Replacements in an antibody Fv against a Streptococcus hyointestinalis phage protein

The target is a phage protein from Streptococcus hyointestinalis: MTNEEIEELLSHLKELVARDAFYTVLRGGRKVAIKNELIKKVVPSLKVSDFNKKELDYNGSGEYIFVFITQEGMKFYIKFKFVFNKGKEKVKFISFHYAELRNA

The starting Fv, with heavy (HC) and light (LC) chains each numbered sequentially: VH: EVQLVESGGGLVQPGGSLRLSCAASGYTFTDYEIHWVRQAPGKGLEWIGGILPRNGKTIFSPKFKGRFTISADTSKNTAYLQMNSLRAEDTAVYYCARLFFLFALLYWGQGTLVTVSS VL: DIQMTQSPSSLSASVGDRVTITCRASSSDDDTPLHWYQQKPGKAPKLLIYSASRLLSGVPSRFSGSRSGTDFTLTISSLQPEDFATYYCQQYSYSSGRWTFGQGTKVEIK

Predicted complex (target, then binder):
Amino acid sequence: MTNEEIEELLSHLKELVARDAFYTVLRGGRKVAIKNELIKKVVPSLKVSDFNKKELDYNGSGEYIFVFITQEGMKFYIKFKFVFNKGKEKVKFISFHYAELRNA
Amino acid sequence: EVQLVESGGGLVQPGGSLRLSCAASGYTFTDYEIHWVRQAPGKGLEWIGGILPRNGKTIFSPKFKGRFTISADTSKNTAYLQMNSLRAEDTAVYYCARLFFLFALLYWGQGTLVTVSS
Amino acid sequence: DIQMTQSPSSLSASVGDRVTITCRASSSDDDTPLHWYQQKPGKAPKLLIYSASRLLSGVPSRFSGSRSGTDFTLTISSLQPEDFATYYCQQYSYSSGRWTFGQGTKVEIK
Repeated sequence: MTNEEIEELLSHLKELVARDAFYTVLRGGRKVAIKNELIKKVVPSLKVSDFNKKELDYNGSGEYIFVFITQEGMKFYIKFKFVFNKGKEKVKFISFHYAELRNA
Repeated sequence: EVQLVESGGGLVQPGGSLRLSCAASGYTFTDYEIHWVRQAPGKGLEWIGGILPRNGKTIFSPKFKGRFTISADTSKNTAYLQMNSLRAEDTAVYYCARLFFLFALLYWGQGTLVTVSS
Repeated sequence: DIQMTQSPSSLSASVGDRVTITCRASSSDDDTPLHWYQQKPGKAPKLLIYSASRLLSGVPSRFSGSRSGTDFTLTISSLQPEDFATYYCQQYSYSSGRWTFGQGTKVEIK
């Protein structure tokens, strides 16, 4: 993705999170769920330089999944996609947890 | 900057074949779908199909399946539209476009004209 | 499969007019984002609005988009000379994996 494309993506993500249009996938027993208050504090600080990767469905018609890894302060691994249900768009956070190891 | 440049258009007789090229630059070619869209003179936009260059997987509008094929050469950063058994109704400007998030098409080439005429 | 019914097919307007174009999806079962494109004669289409209502960076604020159920609207609040063009809506079908364009709306000088 170009920096301009990542800027559009971040603007879209931040707007949805600001109006509480998001939810998380809980992992039973394996990790502590991140509270919505923390998500709403971290997401506005995401920068273009925090973009890690985009994942695309191999059949070419799947959904995009986006990965951010915060580069400064507390290291977060953030994985999400946009979902639609009856005309209402939300962010589905597939992962949002402290990163113990830095990706190189 | 992201650029897409179509080439290979021209005049062809009915029943003939033609291969169009879409040369891509300014991004990682293997990471983004390239789609072909055509427009007959004075008519609307019509989706043909697309390819993910990383794995070569294609998808087609049913209208074009069997006559048209899409391929990519990752060594040349180029996608191809092979058109066979051409008809007068295939006369159009052919665009390639790169996929953006949410299934939008953000970057487009300027198109190449294919004229199918006796 | 999604069918997009775009209306009107053409319209004539003067500079400064408010212009409204509608696009209707045949089914809400393929509830996906809808996008709007502008195309000028001899040029490739240009993405204008994505996800029904989000203006792409650099697009003038006189353009807006909205959604009500399967009805989508593009509005130009005060038409400018450079806005005379053809406008297309586009959607994607999850069930079929297909991209579908509306038929287009040509906006002409009155």

All structures and outcomes here are computed predictions, untested by experiment.

1. What happens on changing LC serine 51 to tyrosine? The replacement is predicted to destabilize the complex greatly. Ser51 hydrogen-bonds to target Glu89, and a bulky ring may not fit in its place, though the variant cannot be placed reliably enough to tell. The starting design remains the incumbent.

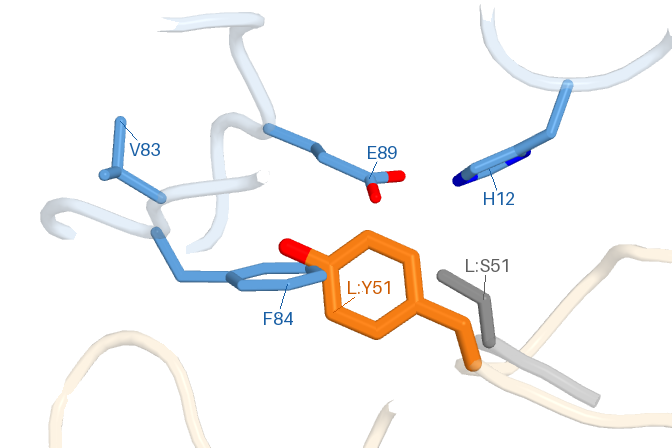
LC serine 51 (gray) to tyrosine (orange), overlaid on the earlier pose, with target His12, Phe84 and Glu89 (blue). Here and below, any dashes link polar atoms that lie close in one sampled model; some don't hold up in repeat predictions, and the text doesn't count them.

2. What does removing a hydroxyl do, in HC tyrosine 32 to phenylalanine? It is computed to be strongly favorable, and the variant becomes the incumbent. The ring gives up a hydrogen bond to the target's Met1 backbone, still rests against Met1 and Lys54, and now meets Tyr64 too. Aromatic packing appears to matter more here than that bond.

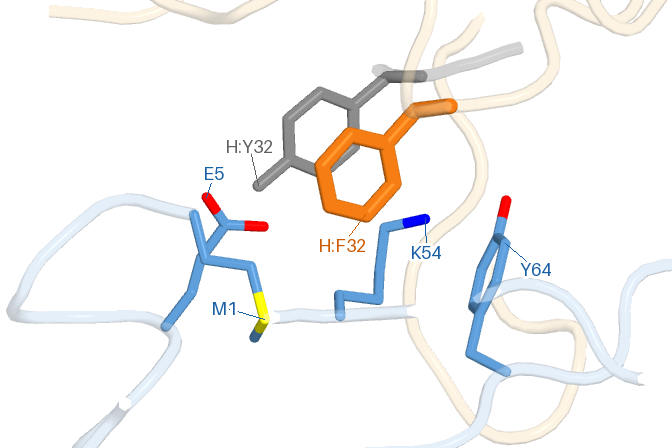
HC tyrosine 32 to phenylalanine, with target Met1, Lys54 and Tyr64.

3. How does HC leucine 99 to aspartate fare? This is predicted to stabilize the complex and is carried forward. Leucine lies against target Gly62 and Tyr64, while aspartate keeps the Tyr64 contact and adds a hydrogen bond to it, plausibly because a carboxylate suits the tyrosine hydroxyl. Elsewhere, HC Tyr107 gains a hydrogen bond to target Glu5.

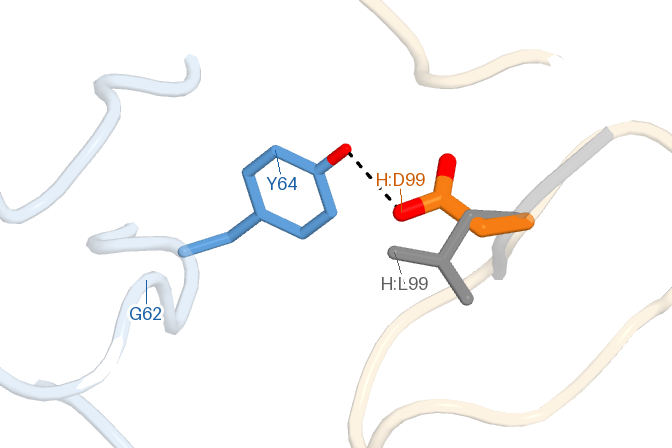
HC leucine 99 to aspartate, with target Gly62 and Tyr64.

4. What if HC phenylalanine 103 to arginine, LC aspartate 31 to asparagine and LC arginine 54 to threonine come together? The set is computed to be favorable, and all three enter the incumbent. Where Phe103 leans on target Gly62 and Glu63, Arg103 lies against Tyr64 and hydrogen-bonds to it and to the Gly62 backbone. LC Asn31 loses aspartate's bond to the target's Gly87 backbone, and LC Thr54 keeps only the packing with target His12. Arg103 may supply the gain, but this round cannot separate the three.

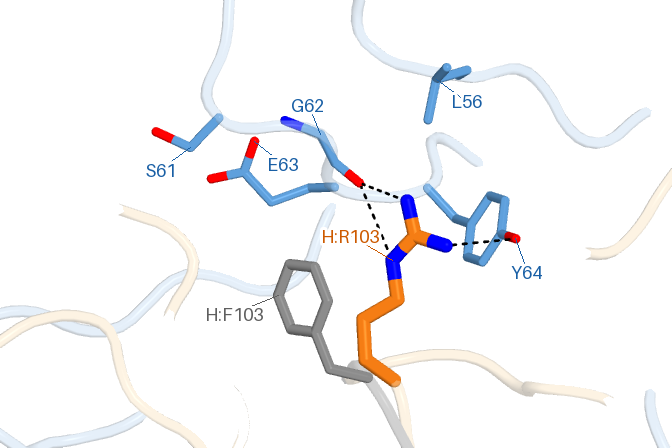
HC phenylalanine 103 to arginine, with target Gly62, Glu63 and Tyr64.

5. What follows from HC aspartate 31 to isoleucine, HC phenylalanine 101 to glutamate and LC serine 57 to glycine? Together they are predicted to destabilize the complex severely, leaving no trustworthy model of it. In the incumbent, Asp31 bonds through its backbone to target Lys54, Ser57 hydrogen-bonds to target Glu8, and Phe101 nestles among target Glu8, Leu9, His12, Phe66 and Phe82. A charge in that largely hydrophobic pocket is a likely cause, though it is not tested alone.

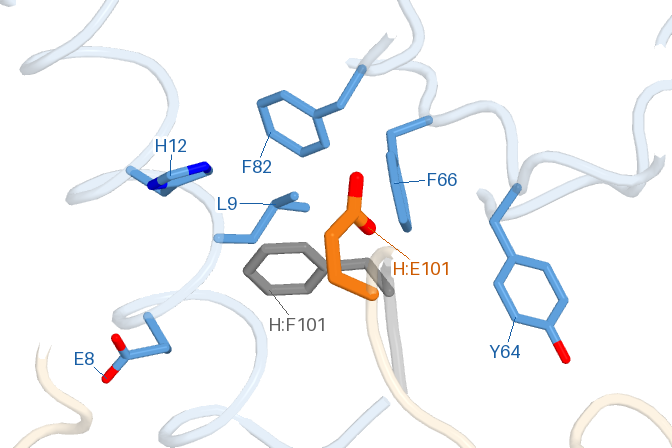
HC phenylalanine 101 to glutamate, overlaid on the earlier pose, with target Leu9, His12, Phe66 and Phe82.

6. Does LC aspartate 30 to alanine make a difference? Predicted stability is about the same, so the incumbent stays. Aspartate's contact with target Lys86 gives way to a faint touch on Gly87, while LC Asn31 picks up a hydrogen bond to that glycine's backbone, perhaps in compensation.

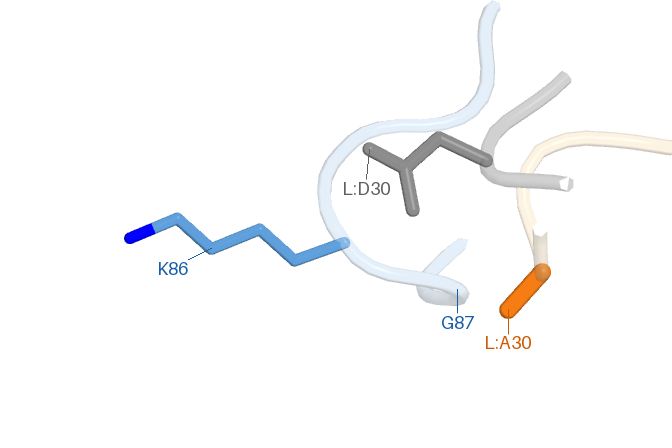
LC aspartate 30 to alanine, with target Lys86 and Gly87.

7. Further along that loop, what about LC proline 33 to alanine? The replacement is computed to be neutral and is not kept. Both residues sit against target Phe84, suggesting that a small nonpolar side chain is enough.

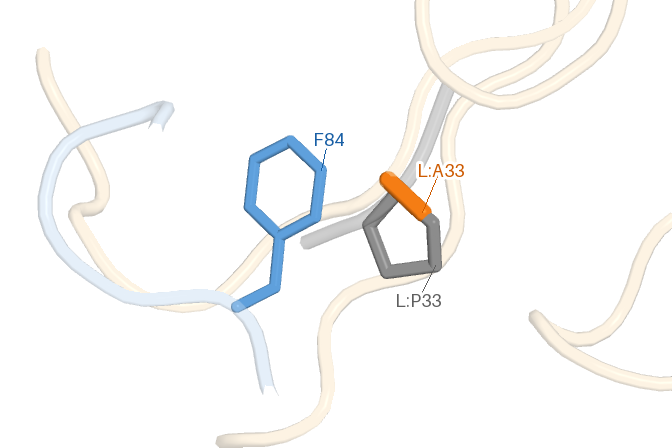
LC proline 33 to alanine, with target Phe84.

8. How does the complex respond to HC phenylalanine 32 to glutamate, LC tyrosine 50 to asparagine and LC leucine 56 to arginine? The combination is computed to be unfavorable. Glu32 forms a salt bridge with target Lys54, and Arg56 forms one with target Glu8. However, Glu32 loses the ring's packing and sits near the like charge of target Glu5, while Asn50 lets go of target Glu8 and His12. The new bridges apparently cannot cover the combined losses.

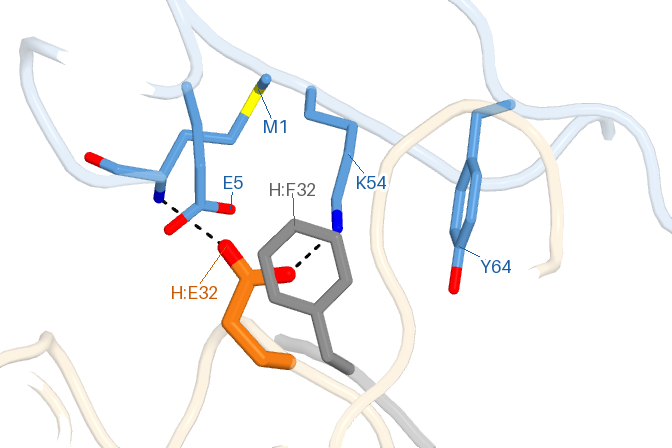
HC phenylalanine 32 to glutamate, with target Met1, Glu5 and Lys54.

9. What comes of removing a charge, with LC aspartate 30 to asparagine? The prediction is essentially unchanged, and the incumbent stands. Like alanine, asparagine leaves target Lys86 and only grazes Gly87, while LC Asn31 hydrogen-bonds to the backbones of both. The charge seems dispensable.

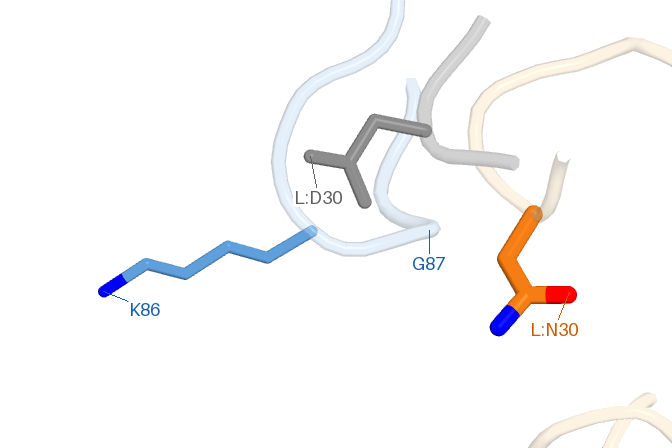
LC aspartate 30 to asparagine, with target Lys86 and Gly87.

10. What is the effect of HC aspartate 99 to serine? It is predicted to destabilize the complex sharply. Serine still hydrogen-bonds to target Tyr64 but no longer packs against it, and the bonds from HC Arg103 to target Tyr64 and HC Tyr107 to target Glu5 disappear. Aspartate may outdo both leucine and serine by offering packing and hydrogen bonding together, and its charge may help position Arg103.

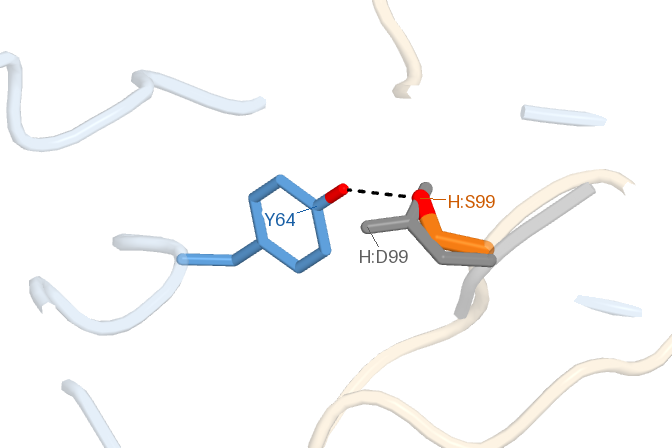
HC aspartate 99 to serine, with target Tyr64.

11. Where do HC phenylalanine 101 to asparagine, HC leucine 102 to glycine and LC serine 51 to leucine lead? They are computed to be highly unfavorable, and no dependable pose emerges. The replacements remove the ring that fills the target's pocket, the leucine that covers target Phe82, Phe84 and Glu89, and the hydroxyl that bonds to Glu89. Lost hydrophobic burial is a reasonable guess, but the blame cannot be apportioned.

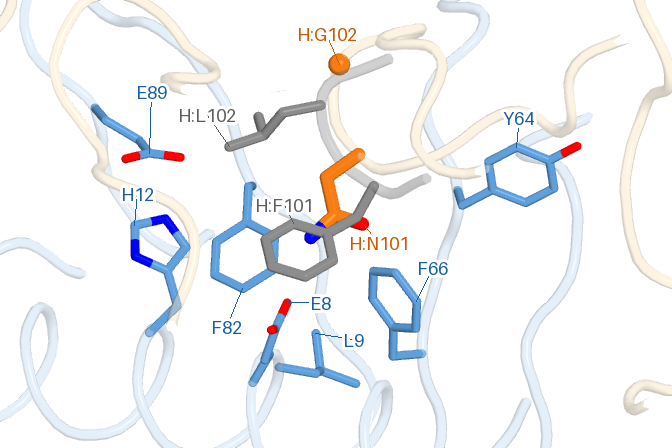
HC phenylalanine 101 to asparagine and leucine 102 to glycine, with target Leu9, Phe66, Phe82 and Glu89.

12. What does LC tyrosine 50 to asparagine do by itself? Alone, it is predicted to destabilize the complex. This framework tyrosine hydrogen-bonds to target Glu8 and lies against Glu8 and His12, whereas asparagine, probably too short, makes no lasting contact. LC Ser57 also loses a hydrogen bond to target Glu8. This replacement could therefore account for some of the result in round 8.

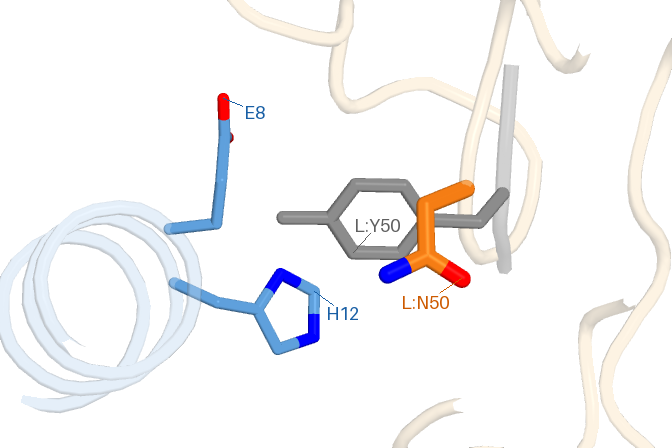
LC tyrosine 50 to asparagine, with target Glu8 and His12.

13. And LC asparagine 31 to valine, with LC leucine 56 to arginine and LC tyrosine 94 to valine? This trio is computed to be very unfavorable. Arg56 makes salt bridges to target Glu4 and Glu8, and position 31 remains marginal. Val94, however, loses tyrosine's hold on target Ser61, Gly62 and Glu63, and HC Arg103 parts from target Tyr64. Loosening this stretch may outweigh the new bridges, although no single replacement is isolated.

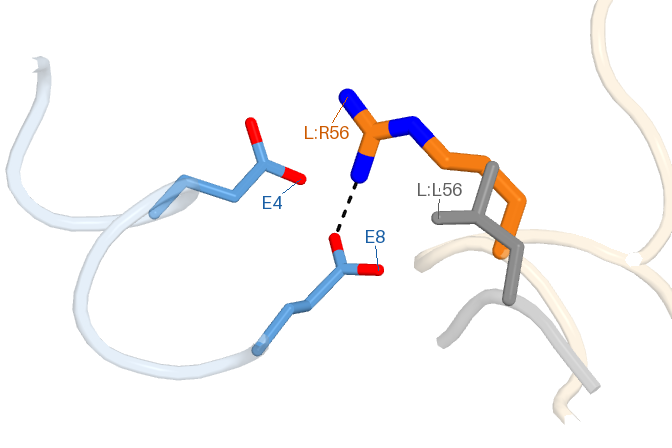
LC leucine 56 to arginine, with target Glu4 and Glu8.

14. How does a branched side chain compare, in HC phenylalanine 32 to isoleucine? The swap is predicted to destabilize the complex. The ring reaches target Met1, Lys54 and Tyr64, but isoleucine only brushes Lys54, and the HC Asp31 backbone loses its bond to that lysine. Hydrophobicity alone seems insufficient.

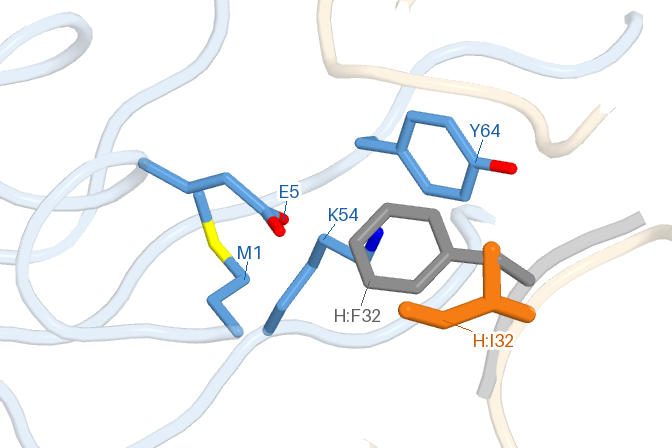
HC phenylalanine 32 to isoleucine, with target Met1, Lys54 and Tyr64.

15. What changes with LC asparagine 31 to proline? Computed stability hardly moves, and the incumbent is retained. Asparagine only skims the target, while proline settles against its Phe84 and Gly87. LC Asp30 meanwhile loses contact with target Lys86, so the effects may cancel.

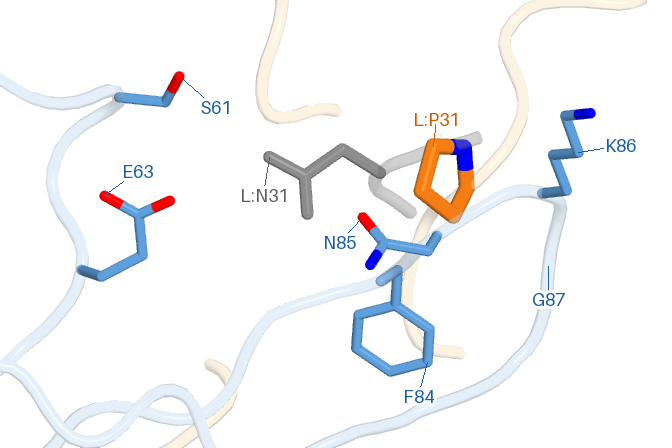
LC asparagine 31 to proline, with target Phe84, Lys86 and Gly87.

16. What results from HC phenylalanine 32 to aspartate? It is computed to be unfavorable. Aspartate forms a salt bridge with target Lys54, but the ring's packing is gone, as is the bond from the HC Asp31 backbone to that lysine. The site again appears to prefer a broad, nonpolar ring.

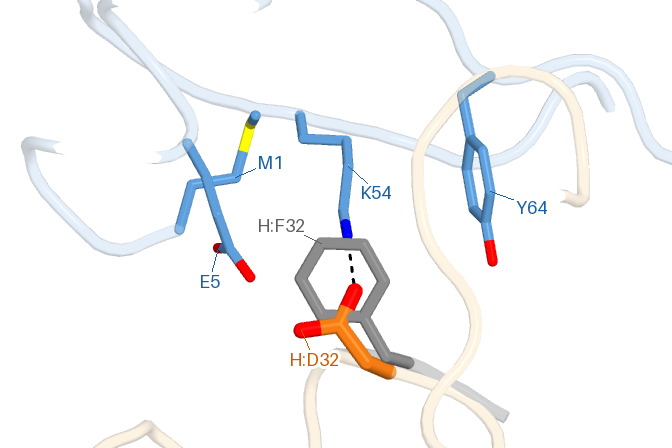
HC phenylalanine 32 to aspartate, with target Met1, Glu5, Lys54 and Tyr64.

The best design overall is the incumbent from round 4, predicted to form a far more stable complex than the starting Fv. It carries HC Phe32, Asp99 and Arg103, with LC Asn31 and Thr54.

Its sequence is: VH: EVQLVESGGGLVQPGGSLRLSCAASGYTFTDFEIHWVRQAPGKGLEWIGGILPRNGKTIFSPKFKGRFTISADTSKNTAYLQMNSLRAEDTAVYYCARDFFLRALLYWGQGTLVTVSS VL: DIQMTQSPSSLSASVGDRVTITCRASSSDDNTPLHWYQQKPGKAPKLLIYSASTLLSGVPSRFSGSRSGTDFTLTISSLQPEDFATYYCQQYSYSSGRWTFGQGTKVEIK

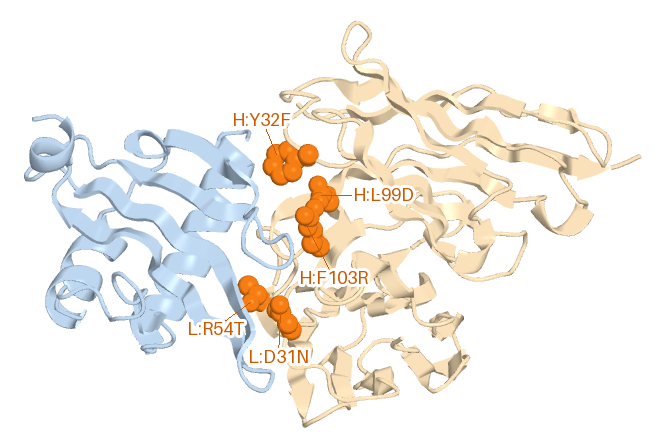
The final complex, with the target pale blue, the binder pale orange and side chains that differ from the start as orange spheres.

What, then, does this target want from a binder? The predictions favor a hydrophobic center, with HC Phe101 in the pocket lined by target Leu9, Phe66 and Phe82, and HC Leu102 beside it, though these are only replaced in combinations. Around target Tyr64, they favor phenylalanine at HC 32 and aspartate at HC 99, with less direct support for arginine at HC 103. On the light chain, they favor Tyr50 reaching target Glu8, a small hydrogen-bonding residue at 51 facing target Glu89, and probably Tyr94 against the target loop from Ser61 to Glu63. LC 30, 31 and 33 tolerate the single replacements tried.

The predictions argue against bulk at LC 51, serine at HC 99, stripping the hydrophobic center, and trading aromatic packing for salt bridges.